# Mutational analysis of a nanobody designed against a YdhG-like protein

## The target and its site

The target is a bacterial YdhG-like domain-containing protein, and the sequence used may represent a single domain of it.

Target sequence: MIDEKVDQLLQELQITNPERYELVQAARNAIYSVVPNATERVMYGGFMFSGDAQFCGVFAYREHVSVEFGRGCDLPDPRGVLEGSGKLRRHIRLVSIADITGKFLEQYVDAAYRNSKLT

Starting nanobody (VHH) sequence: QVQLVESGGGMVQPGGSLRLSCAASGFDFDEYRMAWVRRAPGKGPEWVSTIEHDGSETYYADSVKGRFTISRDNAKNTLYLQMNSLKPEDTALYYCARVFGLPDPESIDGLAYWGQGTQVTVSS

The site on the target combines strand residues (V42, M43, M48, F59, A60, S66, E68 and H91), loop residues (Y44, G45, Y61, G84, S85, G86 and R89) and K5 from a helix. Numbering is sequential along each chain and follows no antibody scheme. All structures and outcomes are computed predictions, and none has been confirmed by experiment.

The starting nanobody meets this site with all three complementarity-determining regions (CDRs). Each candidate is built on, and compared with, the best design so far, called the current lead. Initially, this is the starting design.

## L102V

The CDR3 mutation L102V ranks worse than the starting design. Leucine rests against target Y44, M48, F59 and R89, whereas valine keeps Y44 and R89 and meets E68 but no longer reaches M48 or F59. Binder E31 also loses contact with target M43. The shorter side chain probably leaves a hydrophobic patch underfilled.

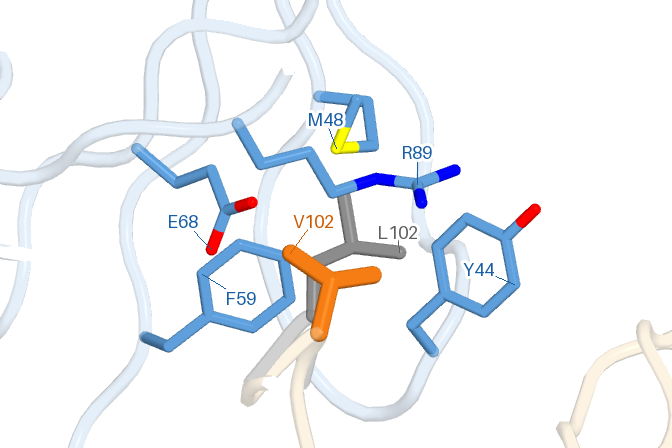
L102V beside target Y44, M48, F59, E68 and R89, with the old side chain in gray, the new one in orange and target residues in blue. Throughout, dashed lines are the polar contacts of just the one model drawn; the text counts only contacts that most of the models share.

## H53F/G101F

Combining H53F in CDR2 with G101F in CDR3 gives a candidate that ranks far worse. In the current lead, H53 lies against target M43 and Y44 and hydrogen-bonds to Y44, while G101 pairs with the Y44 backbone. The candidate cannot be placed reliably on the target. Phenylalanine lacks histidine's polar atoms and may be too bulky to replace glycine, so either mutation could be responsible.

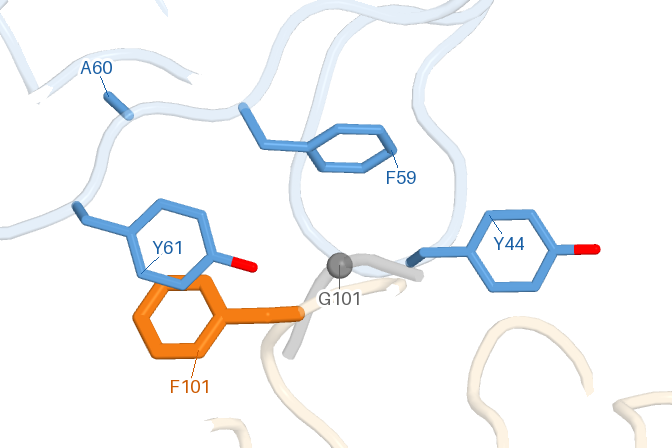
G101F laid onto the current lead's pose, with target Y44, F59, A60 and Y61.

## V99Y/F100N

With V99Y/F100N in CDR3, the nanobody is far less likely to bind, by the model. Binder V99 only grazes target Y44, but F100 covers target G45, F59, A60 and Y61. The candidate's binding mode is uncertain. Removing an aromatic ring while adding bulk next door plausibly unsettles the loop.

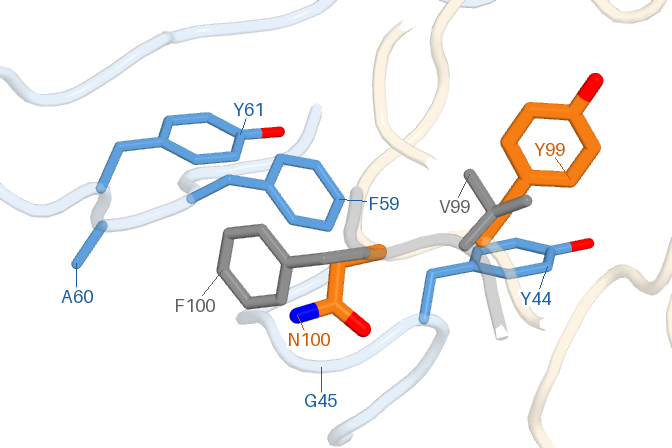
V99Y/F100N with target Y44, G45, F59, A60 and Y61.

## D104N

D104N in CDR3 leaves the ranking about the same and is not carried forward. The aspartate hydrogen-bonds to the backbone of target G86, while asparagine only brushes S85, G86 and R89. Neither that bond nor the negative charge appears essential here.

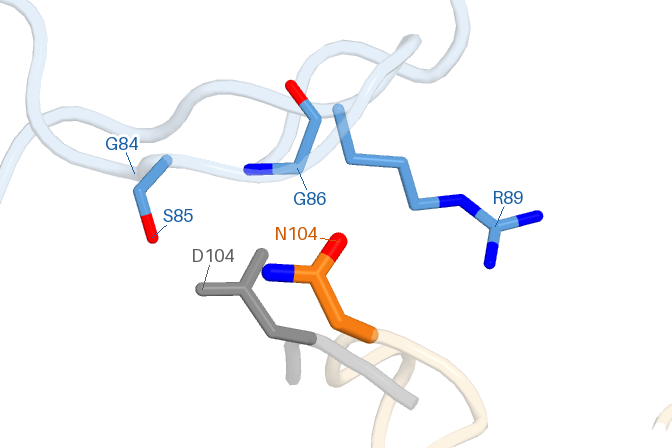
D104N beside target G84, S85, G86 and R89.

## R33D/F100S

The R33D/F100S candidate ranks far worse. Binder R33, in CDR1, sits near the like charge of target R89, so aspartate could in principle relieve a repulsion. Serine at position 100, however, removes the ring lying against target F59 and Y61. That loss may dominate, but no dependable structure emerges and the two effects cannot be separated.

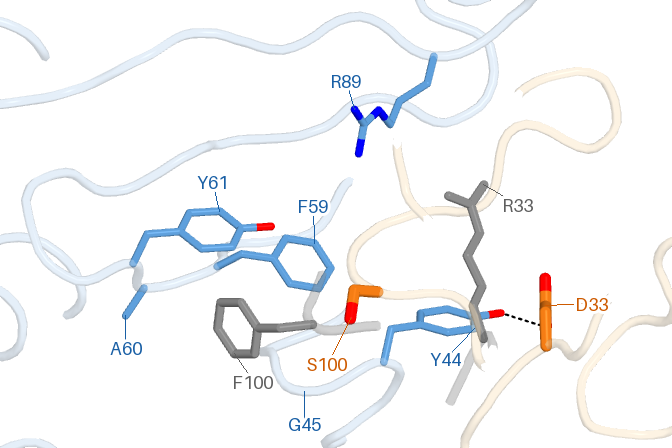
R33D/F100S with target Y44, F59, Y61 and R89.

## H53V/F100I

By the model, H53V/F100I makes binding far less likely. Valine cannot reproduce the hydrogen bond from binder H53 to target Y44, and isoleucine replaces the flat F100 ring beside target Y61 with a branched chain. The new contacts are unresolved, but hydrophobicity alone seems insufficient at one or both positions.

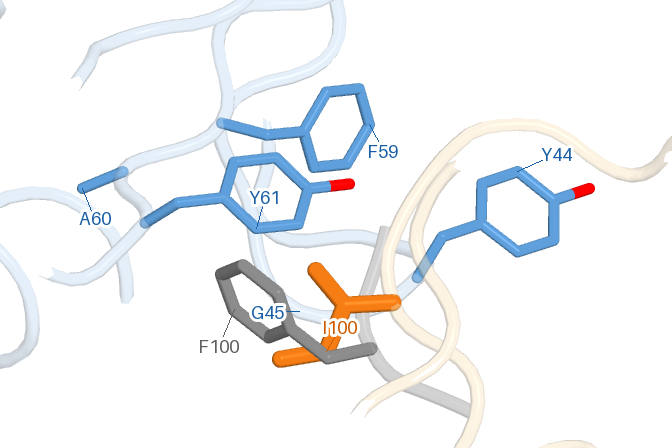
F100I among target Y44, G45, F59, A60 and Y61.

## Y32I/E52D

Y32I in CDR1, paired with E52D in CDR2, ranks far worse. Binder Y32 leans on target Y44 and G45, whereas E52 lies at the edge of contact with Y44 and R89. The candidate has no trustworthy placement. Lost aromatic packing is a reasonable explanation, although shortening the acidic side chain may also matter.

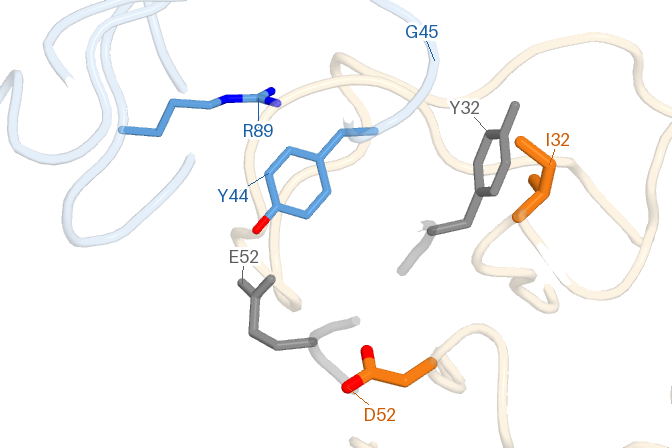
Y32I/E52D near target Y44, G45 and R89.

## D30Y/E52Y

Introducing tyrosines through D30Y/E52Y yields a far worse ranking. Both original acids make only marginal contact, D30 of CDR1 with target M43 and E52 with target Y44 and R89. These contacts do not explain the drop, and the candidate's own interface is not reliably predicted.

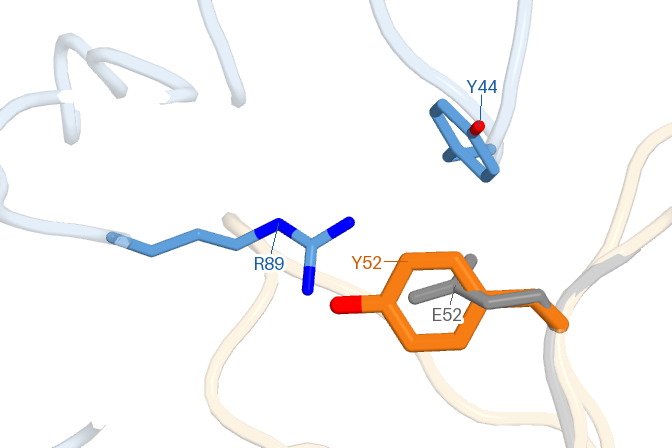
E52Y superimposed on the current lead's pose, with target Y44 and R89.

## G101P/D104G

The CDR3 pair G101P/D104G is far less likely to bind, according to the model. Binder G101 and D104 hydrogen-bond to the backbones of target Y44 and G86, respectively, and the mutated nanobody finds no clear orientation. Proline has no amide hydrogen and restricts the backbone, so it may break the pairing with Y44, while glycine at 104 may loosen the loop.

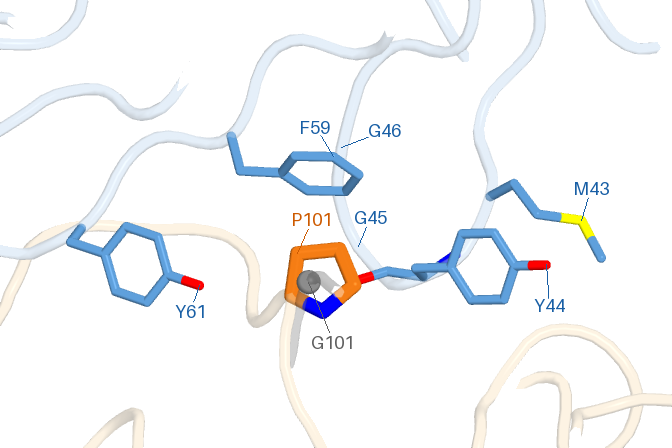
G101P laid onto the current lead's pose, near target M43, Y44, G45 and G46.

## E31D

E31D in CDR1 ranks about level with the current lead and is not retained. The glutamate forms a salt bridge with target K5 and touches M43. Aspartate gives up both and bridges to target R41, while the backbone hydrogen bond to Y44 persists and binder R33 gains contact with Y44. The gains and losses appear to cancel.

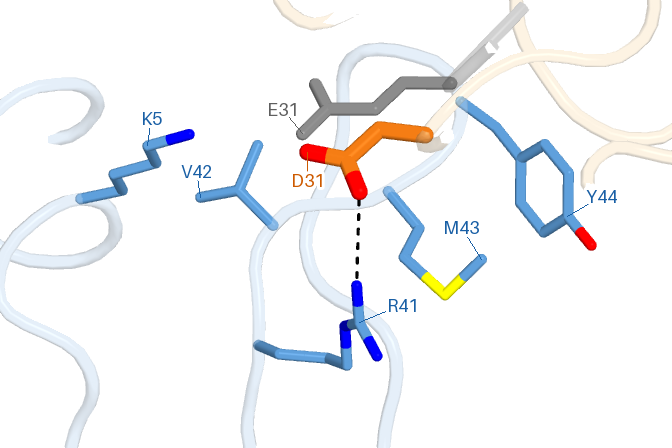
E31D with target K5, R41, V42, M43 and Y44.

## E52W/D104N

Together, E52W and D104N rank far worse. Neither the light contact of binder E52 with target Y44 and R89 nor the bond from D104 to target G86 has a reliably modelled replacement. Because D104N alone is about neutral, tryptophan is the likelier cause, perhaps through crowding or the loss of an acid near R89.

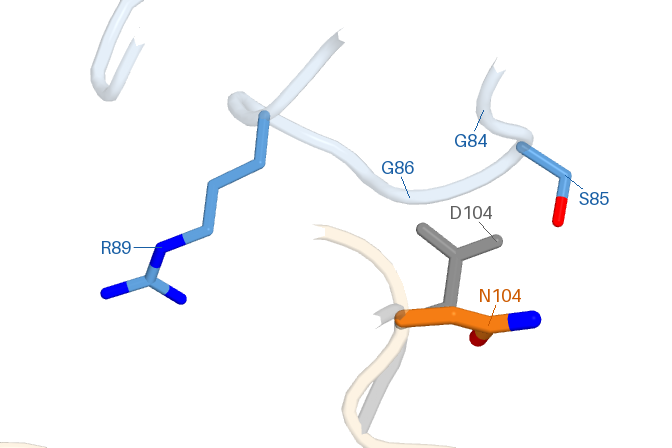
D104N superimposed on the current lead's pose, with target G84, S85, G86 and R89.

## L102P

L102P leaves the nanobody far less likely to bind, by the model. Without the leucine that meets target Y44, M48, F59 and R89, no convincing complex is predicted. Proline probably fills this patch poorly and may also distort CDR3.

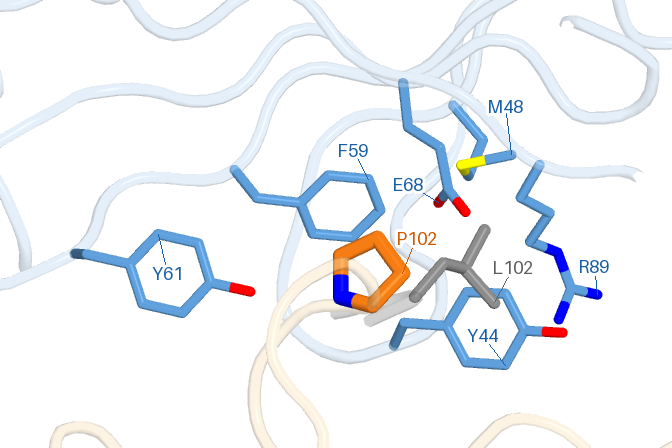
L102P with target Y44, M48, F59, Y61, E68 and R89.

## F100N

On its own, F100N ranks worse. The ring's broad contact with target G45, F59, A60 and Y61 shrinks to a glancing approach to Y44 and Y61, suggesting that a small amide cannot cover this surface. The penalty is smaller than for V99Y/F100N, which implies that V99Y adds harm in that pair.

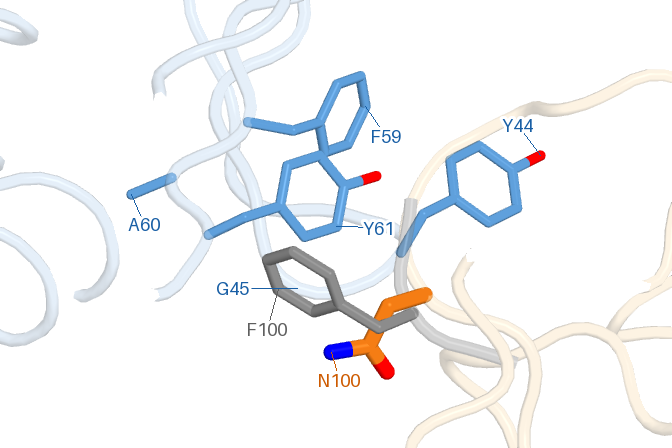
F100N beside target Y44, G45, F59, A60 and Y61.

## P103L

P103L in CDR3 ranks better and becomes the current lead. Proline makes no consistent target contact, whereas leucine settles against target E68 and H91. Elsewhere, the binder's L102 backbone gains a hydrogen bond to target E68, D104 meets target R89, and R33 meets target Y44. Leucine probably supplies new packing surface, and removing the proline may also let the loop adjust.

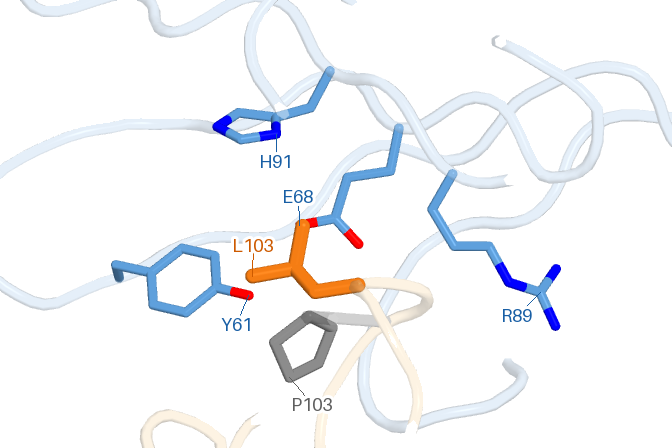
P103L with target Y61, E68, R89 and H91.

## D28W/L103Y

Built on the P103L lead, D28W/L103Y ranks worse. Tryptophan in CDR1 reduces the D28 salt bridge with target K5 to a faint contact. Tyrosine at 103 leaves target E68 and H91 to lie against Y61 and hydrogen-bond with it. New hydrogen bonds, from the binder's L102 backbone to target R89 and from D104 to the backbones of target K87 and L88, apparently do not compensate. Either mutation could carry the penalty.

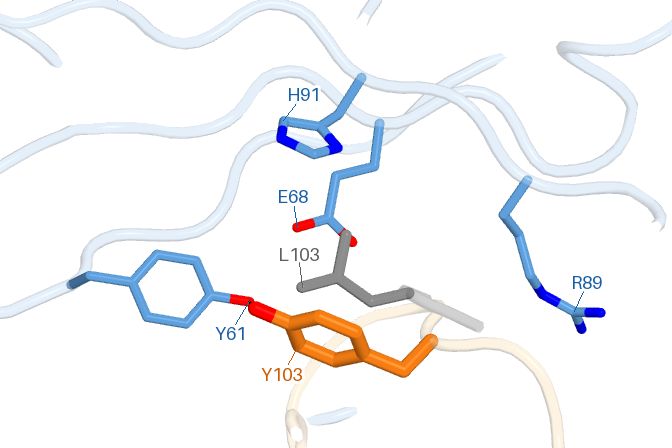
L103Y with target Y61, E68, R89 and H91.

## D28E/F100R

The model rates D28E/F100R less likely to bind than the current lead. Glutamate preserves the charge at binder position 28 but not the salt bridge with target K5. R100 touches target Y61 and forms hydrogen bonds with it and with the A60 backbone, yet gives up packing against G45 and F59. Binder D104 trades contact with target R89 for a bond to the S85 backbone. The lost salt bridge, the lost ring or both may outweigh these new bonds.

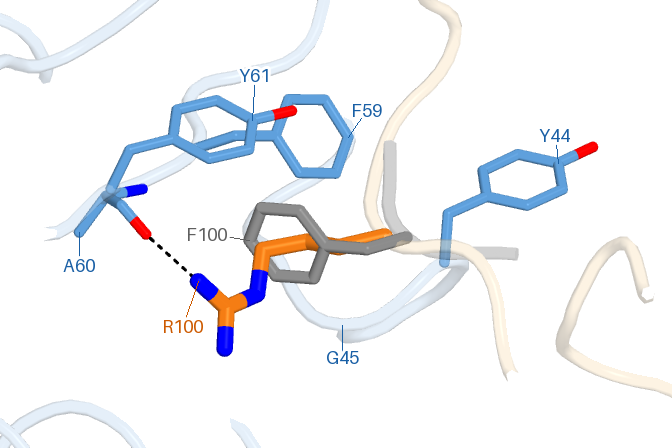
F100R among target Y44, G45, F59, A60 and Y61.

## L102V in the P103L background

Applied to the P103L lead, L102V ranks far worse. Valine touches target Y44, F59, E68 and R89 but loses M48, and its backbone hydrogen bond shifts from E68 to R89. Binder D104 also loses contact with R89. Both valine candidates fail to reach M48, which suggests that leucine's length matters.

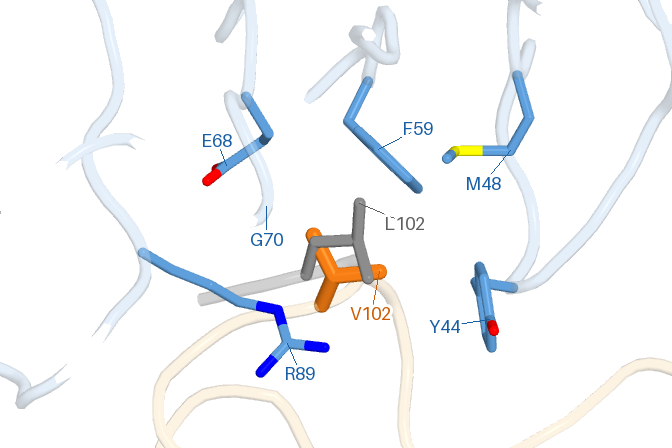
L102V with target Y44, M48, F59, E68, G70 and R89.

## R33E/F100H

R33E/F100H ranks better, and both mutations join P103L in the current lead. Binder E33 keeps its contact with target Y44 and turns a like-charge approach to R89 into a salt bridge. H100 no longer lies against target F59 but stays against G45 and Y61, hydrogen-bonds to the A60 backbone and bonds to Y61 through its own backbone.

Binder L103 also gains contact with target Y61 and a backbone hydrogen bond to R89, while D104 exchanges its R89 contact for a bond to the S85 backbone. Charge complementarity and a polar aromatic ring are both plausible contributors, but neither mutation is tested alone.

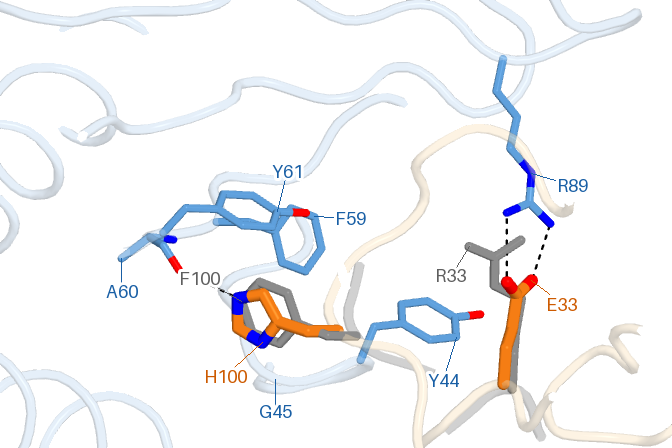
R33E/F100H with target Y44, G45, F59, A60, Y61 and R89.

## The final design: R33E/F100H/P103L

The best design overall carries R33E/F100H/P103L. It ranks far better than the starting nanobody, and its interface is predicted with confidence.

Final sequence: QVQLVESGGGMVQPGGSLRLSCAASGFDFDEYEMAWVRRAPGKGPEWVSTIEHDGSETYYADSVKGRFTISRDNAKNTLYLQMNSLKPEDTALYYCARVHGLLDPESIDGLAYWGQGTQVTVSS

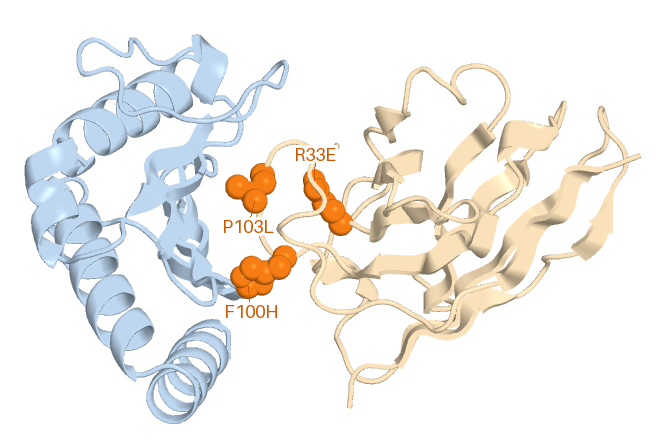
The whole final complex, with the target in pale blue, the binder in pale orange and the side chains of R33E/F100H/P103L as orange spheres.

## What this target wants from a binder

The predictions favor a binder that surrounds target Y44. Binder Y32, E33, H53 and L102 lie against it, H53 hydrogen-bonds to it, and E31 and G101 pair with its backbone. In CDR3, the favored pattern is an aromatic ring at 100 (histidine in the best design), glycine at 101, a leucine at 102 that reaches target M48, and a leucine at 103 against target E68 and H91.

Around this core, the predictions favor acids facing the target's basic residues: binder D28 and E31 opposite K5, and E33 and E52 opposite R89, all forming salt bridges in the final model. The conservative mutations E31D and D104N are tolerated in the starting design.

The predictions disfavor valine or proline at binder position 102 and asparagine at 100. Bulky aromatics at 52 and 99 also appear costly. Replacing D28, Y32, H53 or G101, or placing tyrosine at 103, warrants caution, although that evidence comes only from paired mutations.